The starting design is a nanobody modelled against a carrier domain-containing protein from Actinomycetes. All structures and binding effects described here are computed, and none has been measured.

Target: MDRTIHAQVLDIVREALRLDDFDPAWDFFDLGADSLTVVRIVELVRDRCGADVWITDAFDAPDVDAFAELAATRGPAADGNSAPAPVDAP

Starting nanobody: QVQLQESGGGLVQAGGSLRLSCATSTHITNDLVFAWFRQAPGKEREFVAVLLWDIGYLDYANSVKNRFTISRDNAKNTVYLQMNSLKPEDTAVYYCAALDLSEGRGRGGRKFNWGQGTQVTVSS

Structure prediction before any mutation:
Amino acid sequence: MDRTIHAQVLDIVREALRLDDFDPAWDFFDLGADSLTVVRIVELVRDRCGADVWITDAFDAPDVDAFAELAATRGPAADGNSAPAPVDAP
Amino acid sequence: QVQLQESGGGLVQAGGSLRLSCATSTHITNDLVFAWFRQAPGKEREFVAVLLWDIGYLDYANSVKNRFTISRDNAKNTVYLQMNSLKPEDTAVYYCAALDLSEGRGRGGRKFNWGQGTQVTVSS
Repeated sequence: MDRTIHAQVLDIVREALRLDDFDPAWDFFDLGADSLTVVRIVELVRDRCGADVWITDAFDAPDVDAFAELAATRGPAADGNSAPAPVDAP
Repeated sequence: QVQLQESGGGLVQAGGSLRLSCATSTHITNDLVFAWFRQAPGKEREFVAVLLWDIGYLDYANSVKNRFTISRDNAKNTVYLQMNSLKPEDTAVYYCAALDLSEGRGRGGRKFNWGQGTQVTVSS
């Protein structure tokens, strides 16, 4: 099944958190994730989607949707050399 | 709020090594995430390495894997970045950053606290 990377990330999050459905405008931790679960989500996104993302991206993202959008820009066809700095970096 | 002070930068020849230190304030919680980022002239700041303080999870950008090692000293509240086999493309200002995962739960977001940066210059 060919899905967008954004949709694949949302599926990974739903599976990892054992949710039937969720609002992607919520932050990972508001949805019940702990840090270890976020690590697992990011590793699955790298493995399954080929996205060049890191746990710092997930922790910095304002919500799951923002993280999924970032991952979509860093998929196999994207220019994904490294994670960008958080938006409030000096 | 965690305050961060980097040290250990300098000039080194390609193939050399440096060890960066990031001293933290006395306000440490188990929910801290430490990371090193770097910014070369004219480029976006980029991820280098991350450490989850409590569980000891480590990860690295692909460009630095097997050359850089992040570590910690619990007694000194200090995070290190050991940089080996340095290349000219490693030249950058290196920043230590910390994030307290217990902050900003719910709306409002979490933001990294940044150190002032330390210059690393690798000559060819």

Residues are numbered sequentially along each chain, not by an antibody scheme. The nanobody sits against a largely helical surface, with its V33, L52, L99 and L101 gathered around target F59. Its framework residues F37 and F47 rest on target T56, while CDR2 and CDR3 add hydrogen bonds and salt bridges. Each mutant is built on the current lead, the best design so far, and compared with it.

## L52 and Y57

What does L52->I/Y57->R do? In CDR2, L52 lies against target I55 and F59, while Y57 covers target V39 and I55 and hydrogen bonds to E43.

Prediction: The effect is strongly negative, and no reliable binding pose emerges. Either the branched isoleucine or the loss of the aromatic ring could be responsible.

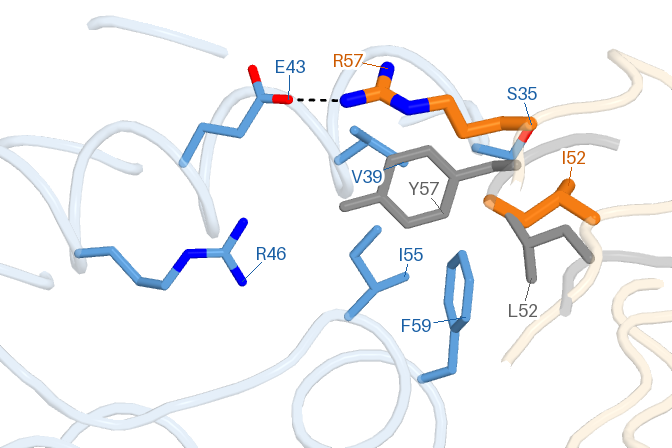
L52->I/Y57->R near target V39, E43, I55 and F59, with old side chains gray, new ones orange and target residues blue. Here and below, any dashes link polar atoms that lie close in one sampled model; the discussion ignores those that don't recur across predictions.

## F112

CDR3 residue F112 rests on target T56. What happens with F112->K?

Prediction: This is a poorer predicted binder. Lysine forms a salt bridge with target D60, but the pose shifts and binder F37 leaves target T56. The charge pair apparently cannot replace the ring's packing.

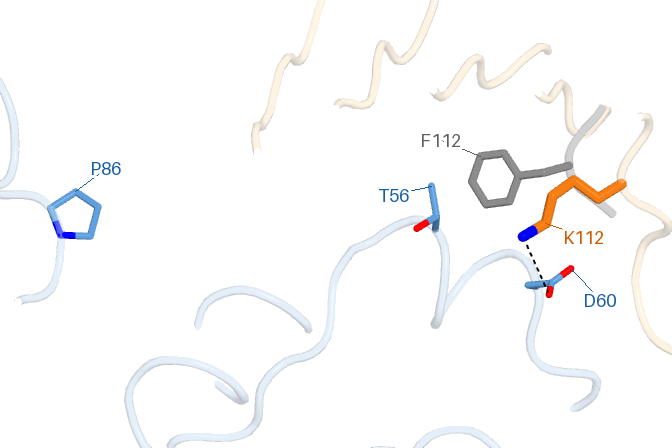
F112->K with target T56, D60 and P86.

## R105

Does R105->K matter, given that this CDR3 arginine only grazes target D30?

Prediction: Affinity is expected to stay about the same. Lysine keeps both the positive charge and the marginal contact.

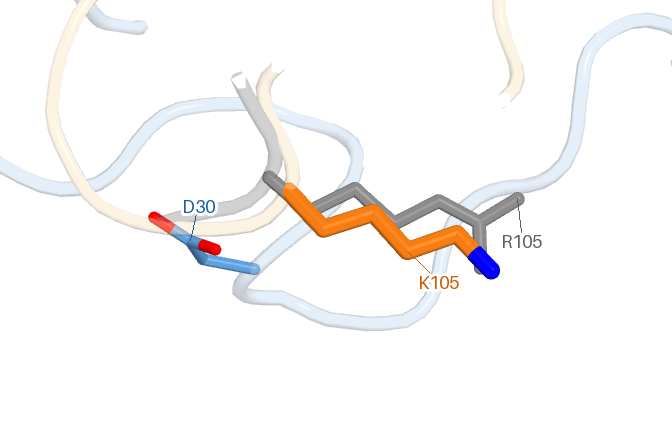
R105->K beside target D30.

## L99

L99 in CDR3 leans on target F59. How does the aromatic swap L99->F fare?

Prediction: The effect is neutral. Phenylalanine also meets target F59, with no evident benefit from its extra bulk.

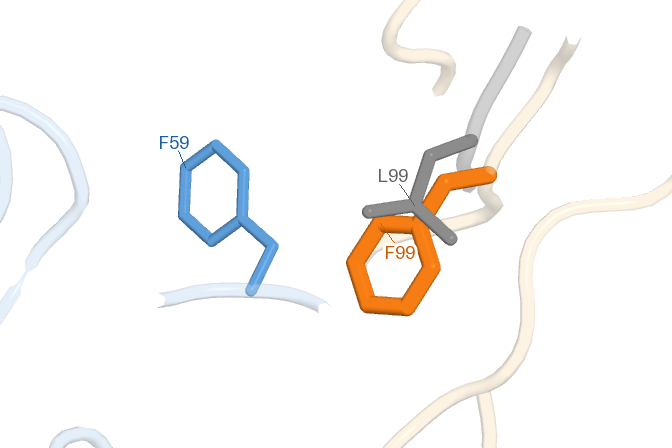
L99->F beside target F59.

## L99 again

What about L99->I, which reshapes the same neighbor of target F59 without enlarging it?

Prediction: The mutation is expected to enhance affinity, and this mutant becomes the current lead. Isoleucine only brushes target F59, so direct contact does not explain the gain. Its branching may suit the base of CDR3.

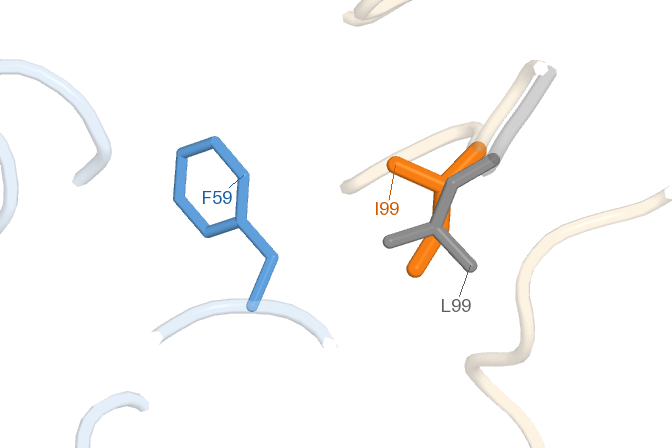
L99->I beside target F59.

## E103

E103 in CDR3 has no lasting contact with the target. Does E103->L alter anything?

Prediction: Expected binding is essentially unchanged. Leucine finds no partner either, which probably explains why losing the charge matters little.

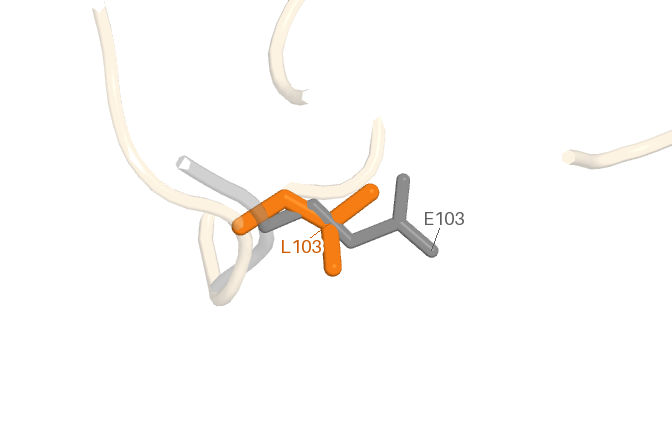
E103->L, with the old binder overlaid on the new pose and no target residue close enough to draw.

## Y57 and L101

How does Y57->L/L101->D fare? Y57 touches target V39, E43 and I55, and L101 in CDR3 sits against target F29 and F59.

Prediction: The mutant is a much poorer predicted binder, with no dependable pose. Leucine cannot hydrogen bond to target E43, and aspartate brings charge to an aromatic patch. Both may contribute.

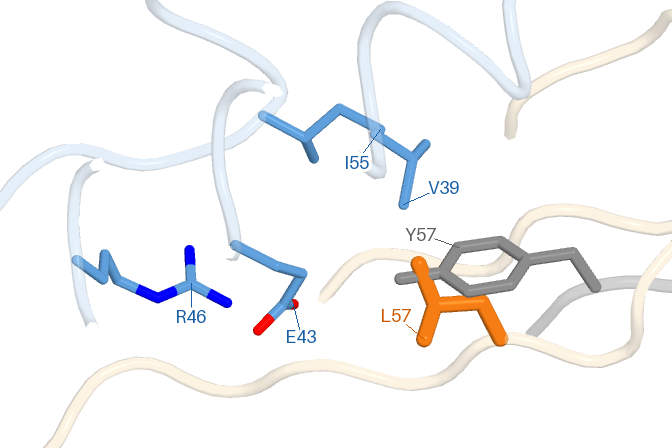
Y57->L with target V39, E43, R46 and I55.

## L52

What follows from L52->T, a smaller, polar replacement for the leucine on target I55 and F59?

Prediction: There is no clear effect, so the mutation is not kept. Threonine holds on to target F59 but not I55, while binder D54 gains a hydrogen bond to target S35. The loss and gain may cancel.

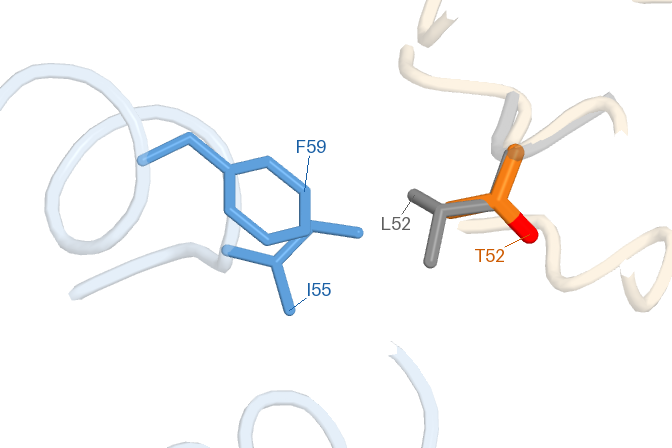
L52->T near target I55 and F59, with the old binder overlaid on the new pose.

## V33

V33 in CDR1 touches target F59. What is the effect of V33->Y?

Prediction: It is expected to reduce affinity, even though tyrosine still contacts target F59 and adds a hydrogen bond to target S35. The large ring may crowd its neighbors.

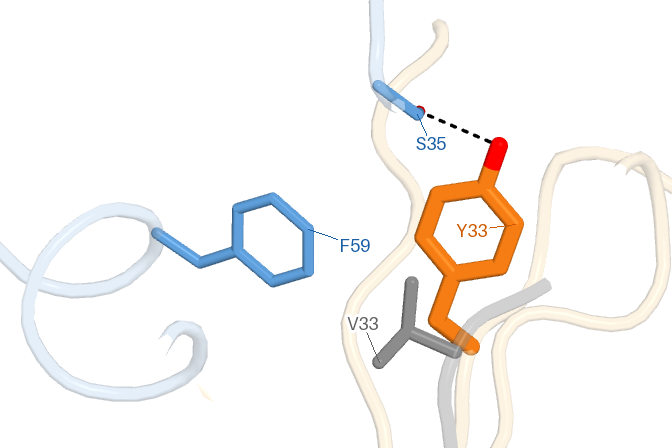
V33->Y with target S35 and F59.

## T29 and W53

Neither T29 in CDR1 nor W53 in CDR2 steadily touches the target. What does T29->I/W53->V do?

Prediction: The effect is positive, and the pair is carried into the current lead. Neither new side chain engages the target, but binder L52 now lies against target S35 and binder D54 hydrogen bonds to it. The loops may settle differently, though neither mutation can be credited alone.

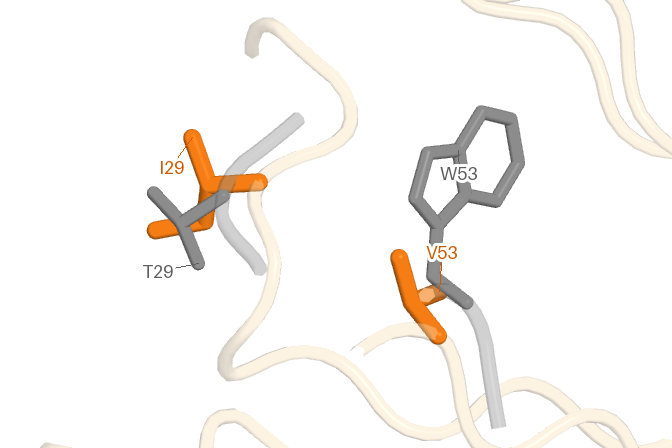
T29->I/W53->V, with no target residue close enough to draw.

## D54 and Y57

What comes of D54->Q/Y57->M? In CDR2, D54 hydrogen bonds to target S35, and Y57 spans target V39, E43 and I55.

Prediction: Affinity is expected to fall sharply, and the pose becomes uncertain. Methionine lacks tyrosine's ring and hydroxyl, and glutamine is longer than aspartate and uncharged, so either could disrupt the fit.

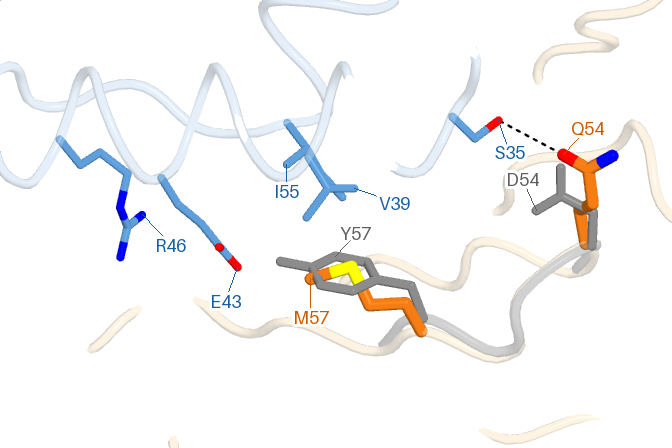
D54->Q/Y57->M with target S35, V39, E43 and I55.

## Y57 and D59

Binder D59 forms a salt bridge with target R46 and rests on target W54, near Y57's site on target V39, E43 and I55. How does Y57->D/D59->G behave?

Prediction: This is a far poorer predicted binder, without a trustworthy pose. Aspartate at 57 could repel target E43, and glycine has no side chain to pair with target R46.

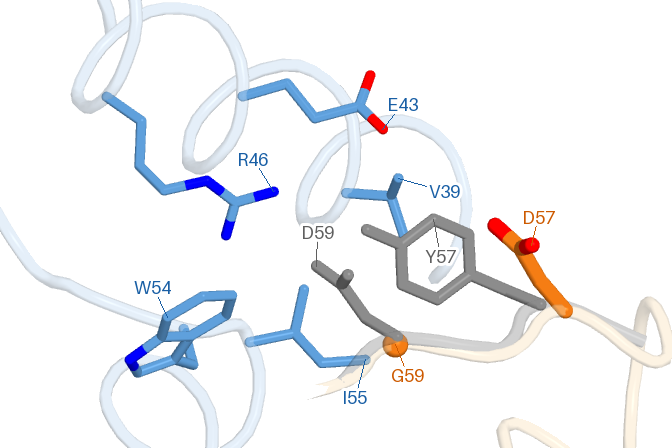
Y57->D/D59->G overlaid on the earlier pose, near target V39, E43, R46, W54 and I55.

## R107

Does R107->K make a difference at a CDR3 position with no stable target contact?

Prediction: The mutant is about as good a predicted binder as the current lead. The pose shifts, but lysine likewise stays clear of the target.

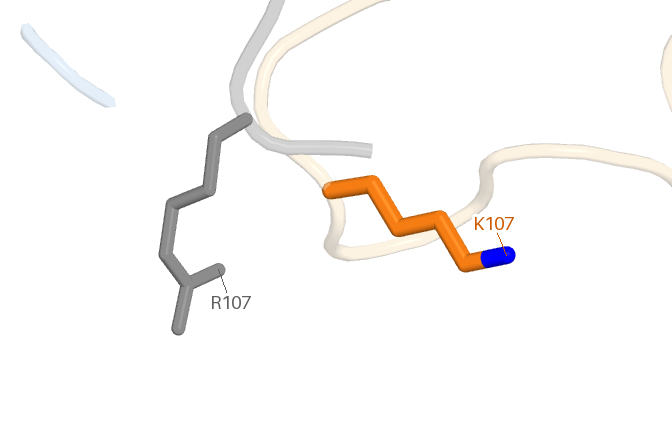
R107->K, with the old binder overlaid on the new pose and no target residue close enough to draw.

## L101

What does L101->D do by itself to the leucine's site on target F29 and F59?

Prediction: The effect is negative. Aspartate gives up both rings for a hydrogen bond to target S35. The binder also loses contacts from L52 to target S35 and F112 to target D60, and R110's salt bridge with target D27. A nonpolar residue here seems to steady the wider interface.

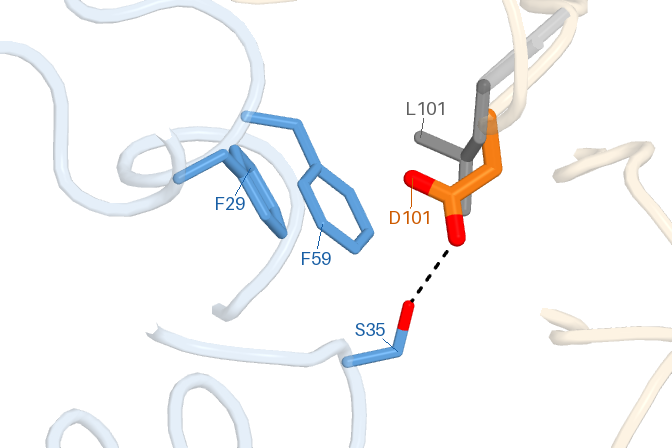
L101->D near target F29, S35 and F59, with the old binder overlaid on the new pose.

## L52 revisited

L52 now touches target S35 as well as I55 and F59. How does L52->T fare in this setting?

Prediction: This time it is expected to enhance affinity, and it joins the current lead. Threonine touches only target F59, while binder I55 settles against target S35 and binder R110 regains a hydrogen bond to the backbone of target F59, present at the start. The earlier neutral result suggests that the benefit depends on T29->I, W53->V or both.

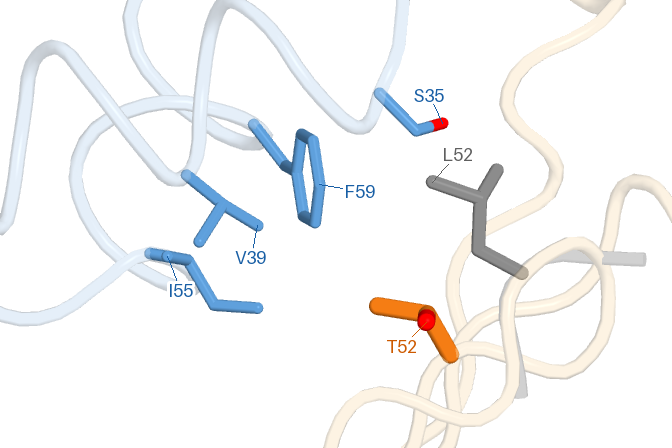
L52->T with target S35, V39, I55 and F59.

## F112 again

F112 now lies against target T56, D60 and P86. What does adding a hydroxyl through F112->Y do?

Prediction: It is expected to reduce affinity greatly. Tyrosine keeps target T56 and D60 but loses P86, and binder R110 no longer bonds to the backbone of target F59. Taken with the lysine result, this suggests a site that prefers a fully nonpolar side chain.

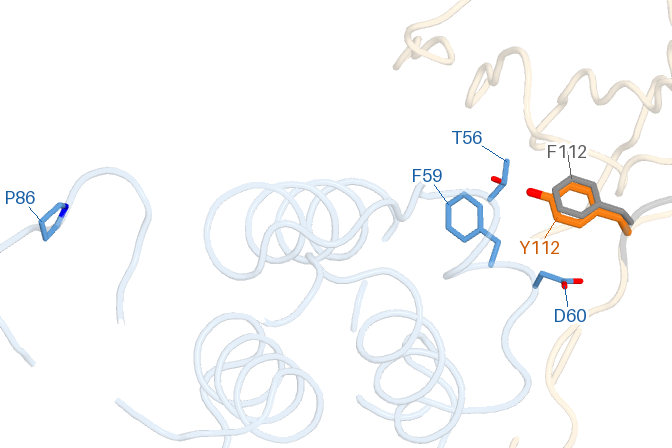
F112->Y with target T56, F59, D60 and P86.

## D54 and R107

What happens with D54->A/R107->Q, where D54 hydrogen bonds to target S35 and R107 just reaches target D30?

Prediction: The mutant is a poorer predicted binder, and neither new residue keeps a steady contact. The lost hydrogen bond is a plausible cause, but removing arginine's charge may also count.

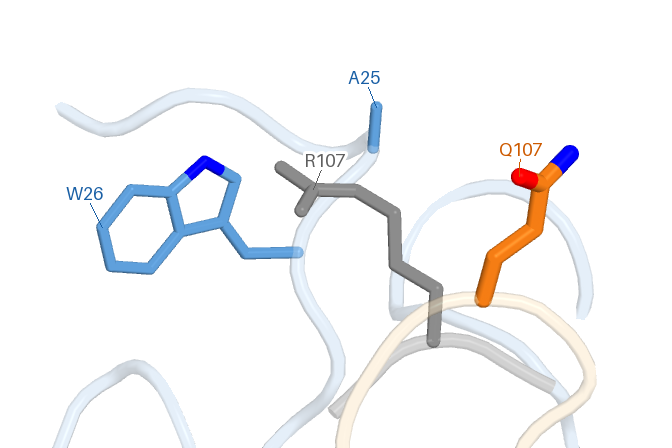
R107->Q near target A25 and W26.

## T52

T52 sits on target F59. What is the result of T52->I, which keeps the branching but removes the hydroxyl?

Prediction: The effect is strongly negative. Isoleucine touches target I55 as well as F59, but binder D54 loses its hydrogen bond to target S35, and binder R110 its bond to the backbone of target F59. In this setting, a larger nonpolar residue may push these partners apart.

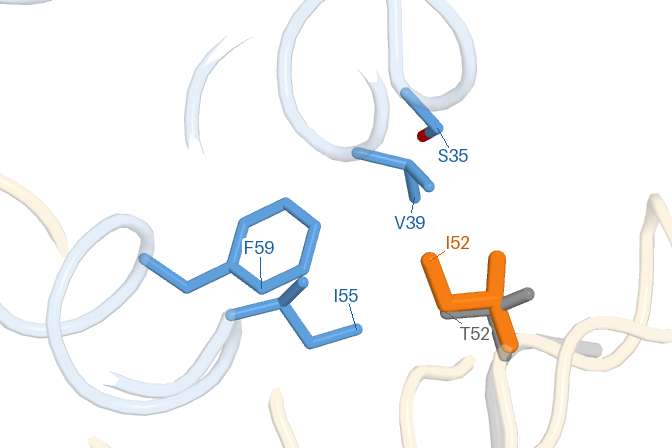
T52->I with target S35, V39, I55 and F59.

## The final design

The best design overall carries T29->I/L52->T/W53->V/L99->I. It is a far better predicted binder than the start, although its modelled interface is only moderately certain.

Final nanobody: QVQLQESGGGLVQAGGSLRLSCATSTHIINDLVFAWFRQAPGKEREFVAVLTVDIGYLDYANSVKNRFTISRDNAKNTVYLQMNSLKPEDTAVYYCAAIDLSEGRGRGGRKFNWGQGTQVTVSS

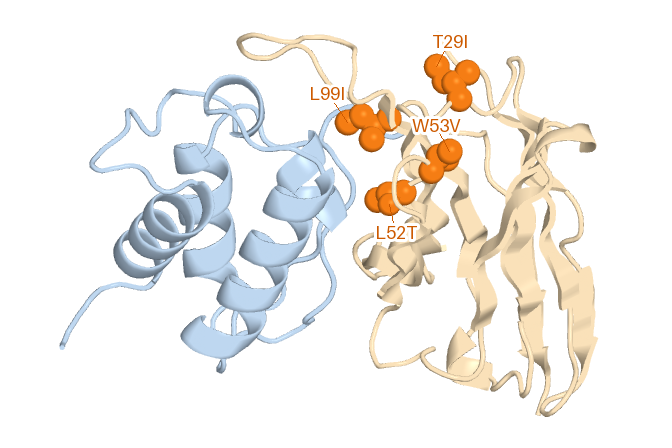
The whole final complex, with the target pale blue, the binder pale orange and side chains that differ from the start as orange spheres.

## What this target wants

The predictions favor compact, mostly nonpolar side chains around target F59: valine at binder position 33, isoleucine at 99 and leucine at 101, which also covers target F29. Threonine is preferred at 52 once binder I29 and V53 are present. Phenylalanine suits position 112, against target T56, D60 and P86. Binder F37, F47 and V50 also cover target T56 but are untested.

Around this core, the models favor keeping binder D54 on target S35, Y57 on target V39, E43 and I55, and D59 on target R46. Every mutant lacking Y57 is a far poorer predicted binder, though each carries a second mutation and D54 and D59 are likewise never changed alone. Binder R110's links to target D27 and the F59 backbone also appear worth preserving. Binder positions 103, 105 and 107 tolerate the single swaps tried.

The predictions argue against aspartate at binder position 101, lysine or tyrosine at 112, tyrosine at 33 and isoleucine at 52. A new hydrogen bond or salt bridge is not expected to help when it comes at the cost of the nonpolar fit.